Engineer: The target is a bacterial cobalamin B12-binding domain-containing protein: MRVLVAKVGLDGHDRGAKVVTQMLREAGMEVTYLGIHQTCEAIVEAAIQEDVDVLGLSSLGGGHLVYTRTIIELLREKGAGDTPVVVGGTLPVEDIPALEAMGVRAVFPAGSLMTDIVREIRRLAPGPADPA

The starting nanobody, numbered sequentially, is: QVQLQESGGGLVQPGGSLRLSCAASGLTIDDYRASWYRQAPGKERELVATTYPSGSITQYADSVKGRFTISRDNAKNTVSLQMNSLKPEDTAVYYCNLRNPGYYGPEDYWGQGTQVTVSS

Structure prediction before any mutation:
């Protein structure tokens, strides 16, 4: 499973995104981390170029609804609209359904357990699933 | 077929308590994010409380923090919402929701809702 992890916009806080990247790699995923201050266009181009199975966006410092919508629209425009997008980080609870309405597949608020994050990301790719 | 059935709603005075329950059939809830939403007349449906799988993180809308507690019992296949110190503003239809990202798109299941009315 290939995962791209990115922070978009002016948010310079990258420790949480680096921790998530490391934990996904330890879970056996192929993770590319783009670093901080990436434009929406750069993130989308990287996701397409790497042919990722999942695009993960880290907290955006208050611009997350706008930047996430832009990324989803760019993915659709470029023929990659079926690429699952997940969003994590510090965000108000009311933004969870707003992100889901844009097409975000999973939202991981700050404090989410890594085991929960790994499990939900794995459900975005084919494979044996544990009985629910 | 999957069904979510809410129960426990009703009429209560301000300051009172209610406990909502959501019984799931046709699936096991273990791997689903479980949530309670509510919708008051003329308003959009809003997320009230959510709990992630496997002893997971809980999140609450600011308007209910300290008053409501979401819990799940995977062995009984139920999700509950304990609602204390109820206010007229909590009057709404409350909906149980189970969500999983799913490979082909999100698996999203909703109950039919249970009415909570807080009035003197």

Analyst: None of these binders has been made or tested; all structures and binding effects are predictions.

Engineer: Consider Y52->W in CDR2. Does it raise, lower, or preserve predicted binding?

Analyst: Raises it, and this mutant becomes the parent. Both rings hydrogen-bond to the target's V107 backbone and rest on P109, while binder N100 loses its packing against target R123. The contacts don't explain the gain, though the larger indole may fit more snugly.

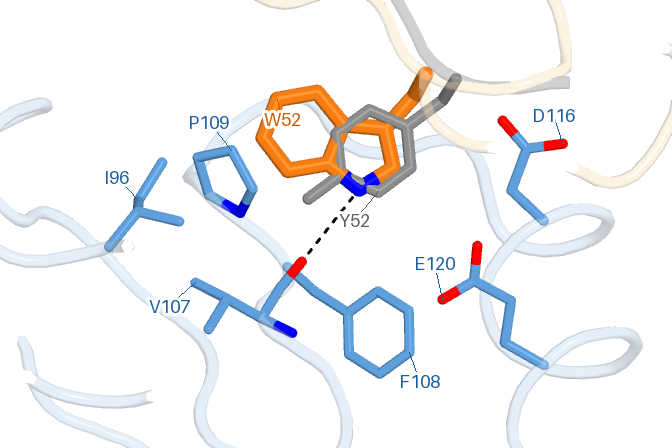
Y52->W near target V107 and P109, with the old side chain gray, the new one orange and target residues blue. Here and below, any dashes link polar atoms that lie close in one sampled model; the description keeps to bonds found in a majority of the models.

Engineer: What is your verdict on G102->P in CDR3: help, hindrance, or neither?

Analyst: A major predicted hindrance, with no reliable binding pose. The glycine's backbone hydrogen-bonds to target R105. Proline lacks an amide hydrogen and restricts the backbone, probably disrupting that arrangement.

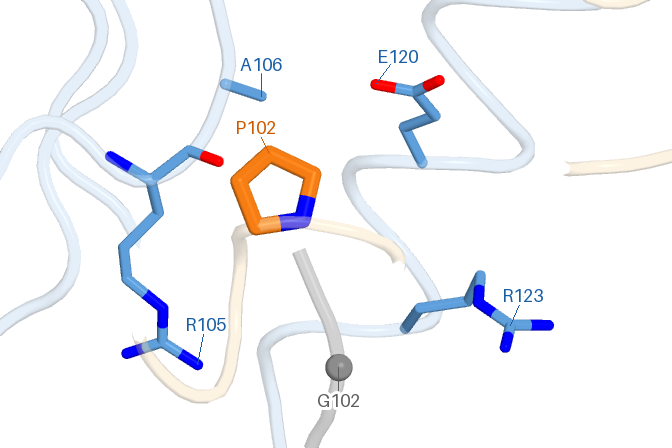
G102->P overlaid on the parent's pose, near target R105 and A106.

Engineer: Is D31->P in CDR1 worth pursuing?

Analyst: Not for binding; the prediction is essentially unchanged, so the parent stays. Salt bridges to target R119 and R123 give way to a backbone hydrogen bond with R123, and binder P101 loses its bond to target R105. This acidic side chain seems dispensable.

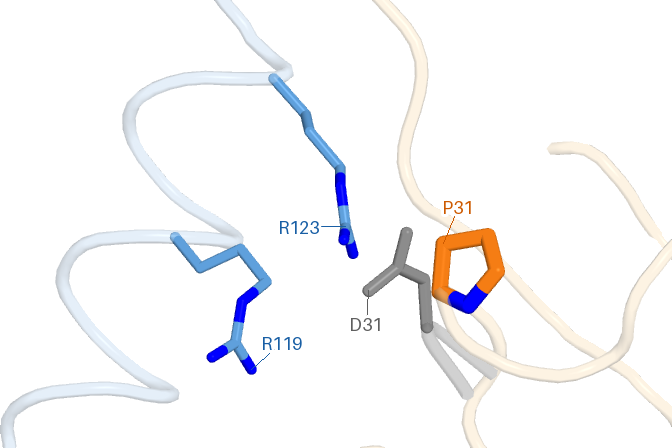
D31->P beside target R119 and R123.

Engineer: Should R99->F in CDR3 bind worse than the parent?

Analyst: Yes, far worse in the prediction, with no convincing placement. The arginine lies against target E100 and forms a salt bridge with it, a pairing phenylalanine cannot supply.

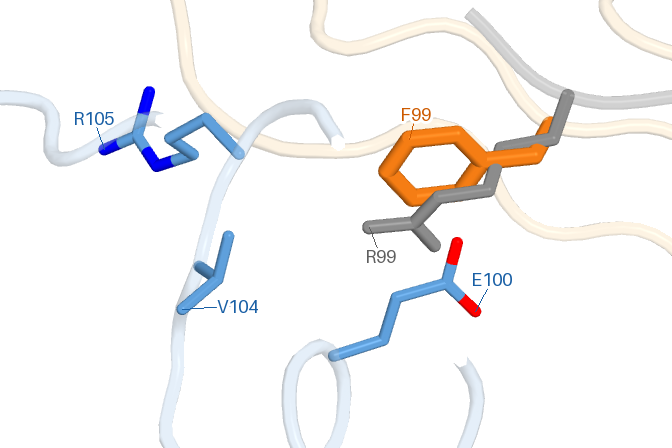
R99->F near target E100, V104 and R105.

Engineer: Consider Y103->H in CDR3. Does predicted binding rise, fall, or hold?

Analyst: It rises, making this the new parent. Tyrosine rests on target A125 and P126, with a backbone-to-backbone bond to R123. Histidine retains the P126 contact and hydrogen-bonds to the backbone of R123, A125 and G127. A compact polar ring apparently suits this loop's exposed backbone.

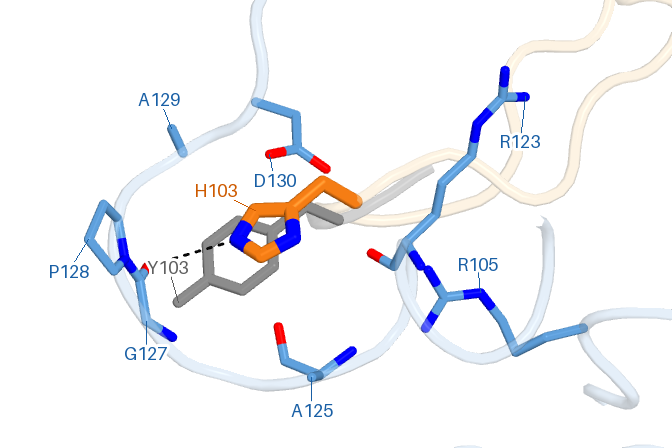
Y103->H among target R123, A125 and G127.

Engineer: Does P101->D in CDR3 help, hinder, or do neither?

Analyst: It is predicted to hinder severely, leaving the pose uncertain. Proline sits against target A106 and E120, its backbone bonded to R105. Aspartate probably loosens the loop and brings negative charge too near E120.

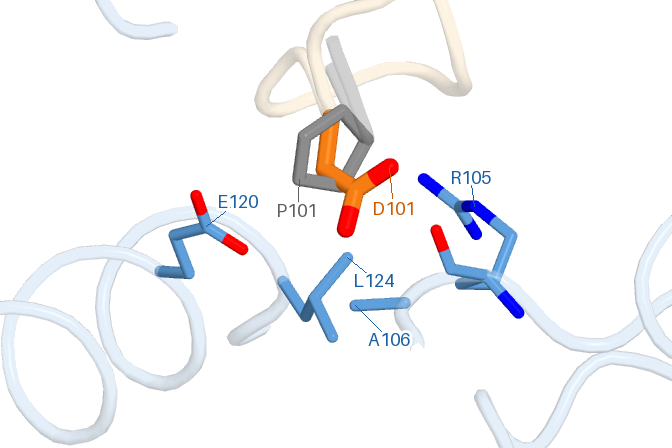
P101->D overlaid on the parent's pose, near target R105, A106 and E120.

Engineer: Is I57->K in CDR2 worth taking further?

Analyst: No, it is expected to bind far worse, and no dependable pose emerges. Isoleucine covers target P109, G111 and S112, an uncharged patch that likely offers lysine no compensation for shedding water.

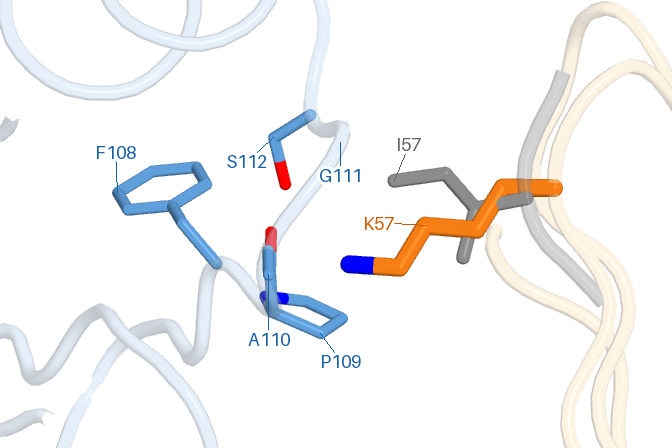
I57->K overlaid on the parent's pose, near target P109, G111 and S112.

Engineer: Should S54->W in CDR2, together with G102->Q, bind worse than the parent?

Analyst: Yes, much worse in the model, without a credible pose. In the parent, serine hydrogen-bonds to target D116 and the glycine backbone to target R105. Added bulk could crowd either site, but the effects can't be separated.

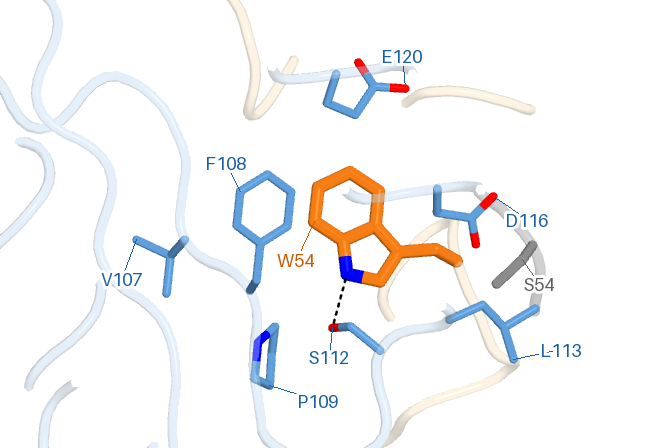
S54->W near target L113, D116 and E120.

Engineer: Consider Q59->F in CDR2. What happens to predicted binding?

Analyst: It drops sharply, and the binder finds no clear placement. Glutamine lies against target V93 and P109. Such nonpolar neighbors might seem to welcome phenylalanine, so the contacts leave this unexplained; a rigid ring may simply not fit.

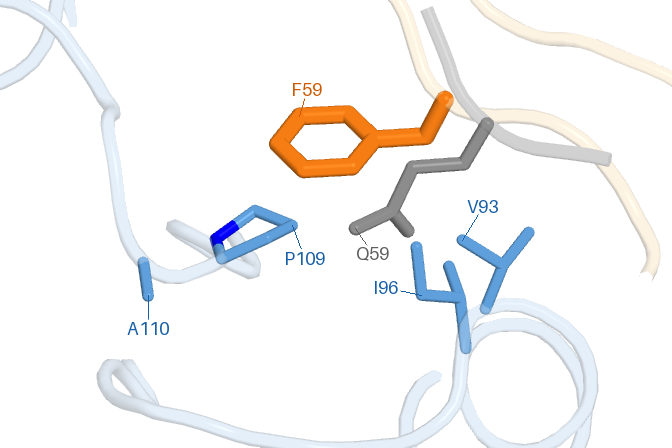
Q59->F near target V93 and P109.

Engineer: What is your verdict on R33->D in CDR1 with E107->Y in CDR3?

Analyst: A large predicted hindrance, with no trustworthy pose. Binder R33 forms a salt bridge with target E100, whereas binder E107 has no consistent contact in this comparison. Placing aspartate opposite E100 is a plausible cause, though neither mutation is isolated.

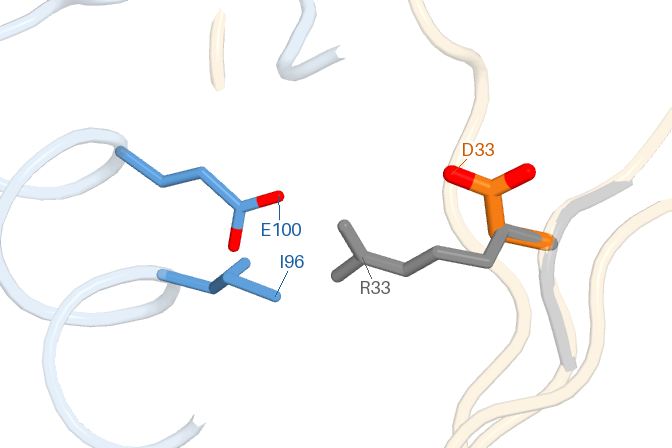
R33->D overlaid on the parent's pose, near target I96 and E100.

Engineer: Is D30->F in CDR1 with I57->F worth pursuing?

Analyst: Yes, it is predicted to bind better and becomes the parent. Position 30, previously without a stable contact, now leans on target R119 and bonds to it through the backbone. F57 keeps isoleucine's contacts with target P109, G111 and S112 and adds L113.

Binder W52 and S54 gain contacts with target D116, and binder P53 with R119, while binder S56 leaves L113 and H103 loses a bond to target R123. Broader packing may explain the gain, but the credit belongs to the pair.

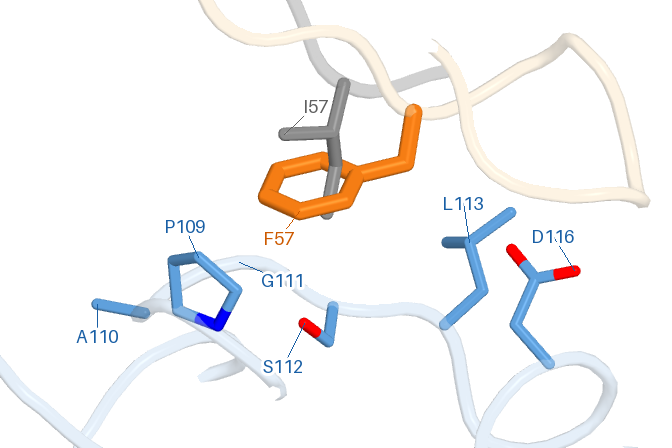
I57->F against target P109, G111, S112 and L113.

Engineer: Should S54->N bind worse than this parent?

Analyst: Yes, the predicted loss is large. Serine bonds to target D116 through both side chain and backbone, whereas asparagine merely grazes R119. Binder F30 and W52 also lose their hold on R119 and D116 respectively, despite new bonds to target R123 elsewhere. Serine's small size probably lets CDR2 sit close.

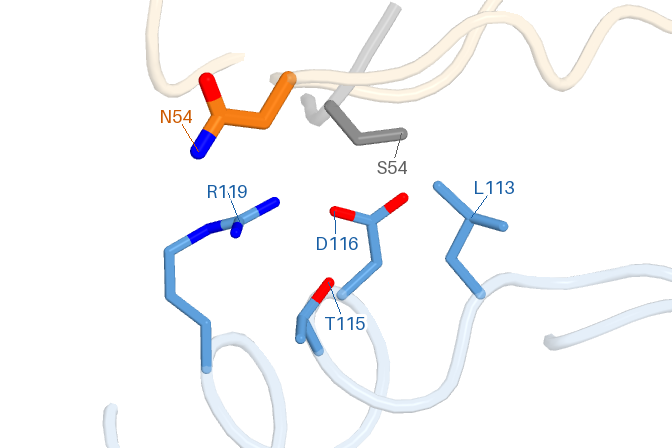
S54->N near target D116 and R119.

Engineer: Consider G102->I. Does it raise, lower, or preserve predicted binding?

Analyst: Lowers it greatly, leaving no reliable pose. Unlike proline, isoleucine retains an amide hydrogen, so the backbone bond to target R105 may also depend on glycine's flexibility or lack of bulk.

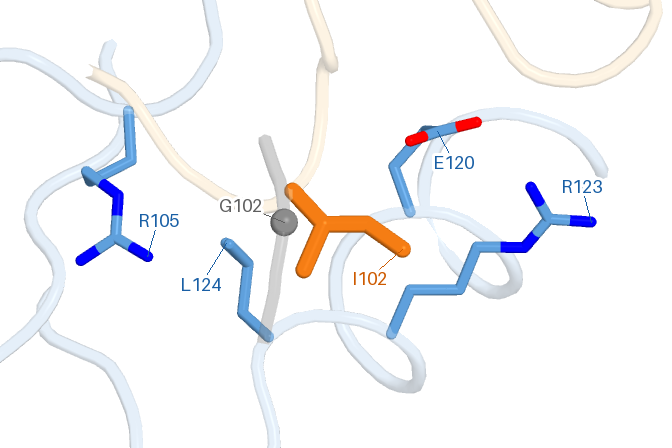
G102->I near target R105, E120 and R123.

Engineer: Is F57->W a help, a hindrance, or neither?

Analyst: A substantial hindrance, by prediction. Tryptophan still covers target P109, G111 and S112 but misses L113. Binder E107 loses a salt bridge it makes to target R123 in this parent, although binder D31 gains contacts with R119 and R123. The bigger ring may shift how the binder sits.

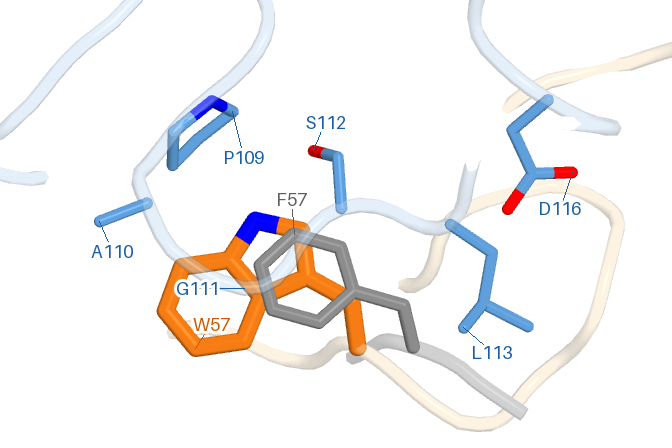
F57->W beside target P109, S112 and L113.

Engineer: Is P106->Y in CDR3 worth keeping?

Analyst: No, modelled binding is far weaker. Proline touches target R105; tyrosine also reaches E100 and bonds to the V104 backbone. Binder P101 gains a bond to target R123, but binder F30 leaves R119 and D31 loses its R123 salt bridge. The local gains seem to come at CDR1's expense.

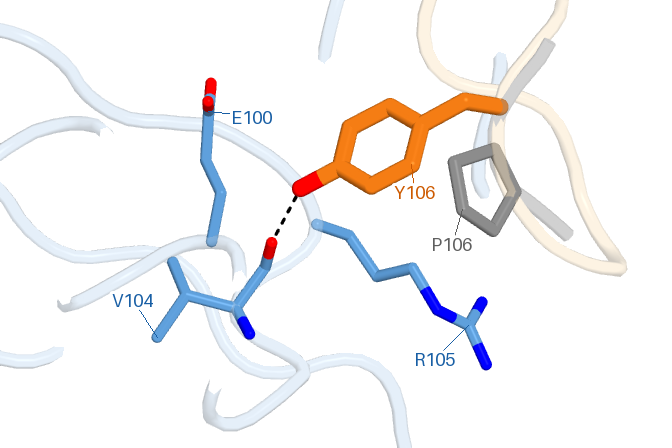
P106->Y near target E100, V104 and R105.

Engineer: Should W52->K bind worse than the parent?

Analyst: Yes, far worse by prediction, with no settled pose. Tryptophan bonds to the target's V107 backbone and lies against P109 and D116. Lysine could in principle pair with D116, but probably cannot replace the ring's broad surface.

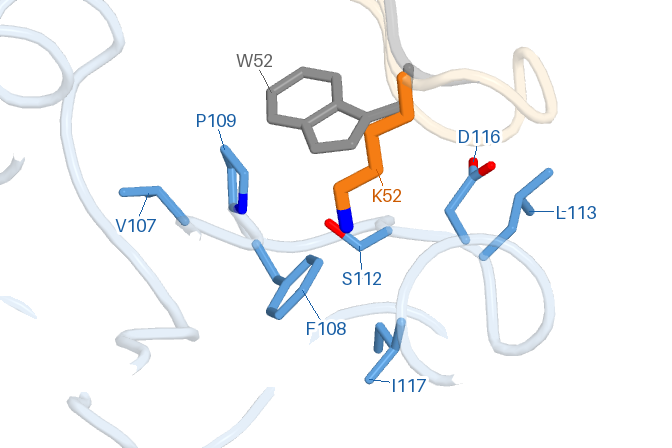
W52->K overlaid on the parent's pose, near target V107, P109 and D116.

Engineer: Consider W52->K with G102->W. Which way does predicted binding move?

Analyst: Steeply down, again without a convincing pose. The ring on target P109 is gone, and the glycine bonded to target R105 becomes bulky. W52->K is already damaging alone, so the second mutation's share is unknown.

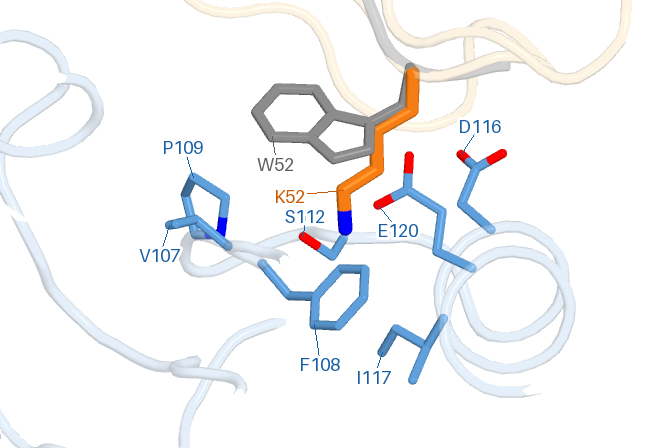
W52->K from the double mutant, overlaid on the parent's pose near target V107, P109 and D116.

Engineer: And your verdict on W52->Y?

Analyst: A predicted hindrance, though milder than lysine. Tyrosine keeps the target V107 bond and P109 packing but loses D116. Binder H103 leaves target A125 and binder E107 loses its R123 salt bridge, while binder D31 gains packing on R123. Tryptophan's extra reach seems useful.

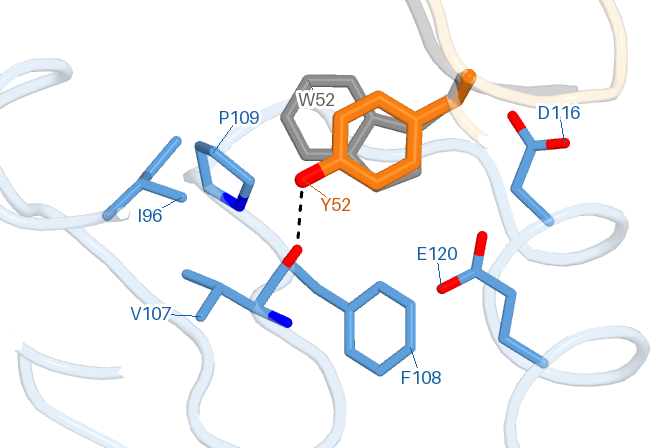
W52->Y near target V107, P109 and D116.

Engineer: Which design is best overall?

Analyst: The one carrying D30->F, Y52->W, I57->F and Y103->H: QVQLQESGGGLVQPGGSLRLSCAASGLTIFDYRASWYRQAPGKERELVATTWPSGSFTQYADSVKGRFTISRDNAKNTVSLQMNSLKPEDTAVYYCNLRNPGHYGPEDYWGQGTQVTVSS

It is predicted to bind far better than the starting nanobody, with moderate confidence in the modelled interface.

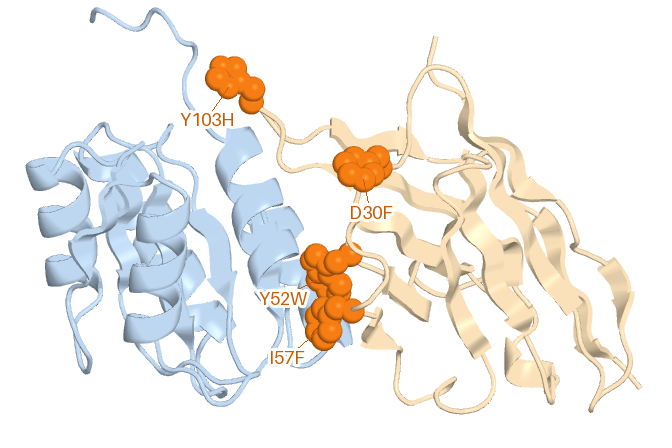
The final complex, with the target pale blue, the binder pale orange and side chains that differ from the start as orange spheres.

Engineer: What does this target want from a binder?

Analyst: The predictions favor well-fitted aromatics around target P109: binder W52, which also bonds to the V107 backbone, and F57, which reaches L113 and is favored together with F30 on target R119. They favor binder arginines at 33 and 99 facing target E100, a small serine at 54 for target D116, and glutamine at 59 against target V93 and P109. In CDR3, they favor P101 and G102 presenting their backbone to target R105, proline at 106, and histidine at 103 for the target's A125 to G127 backbone.

Binder position 31 tolerates proline. The changes to avoid are lysine at 52 or 57, aspartate at 101, replacing G102, losing positive charge opposite target E100, and larger side chains than these at 54, 57, 59 or 106.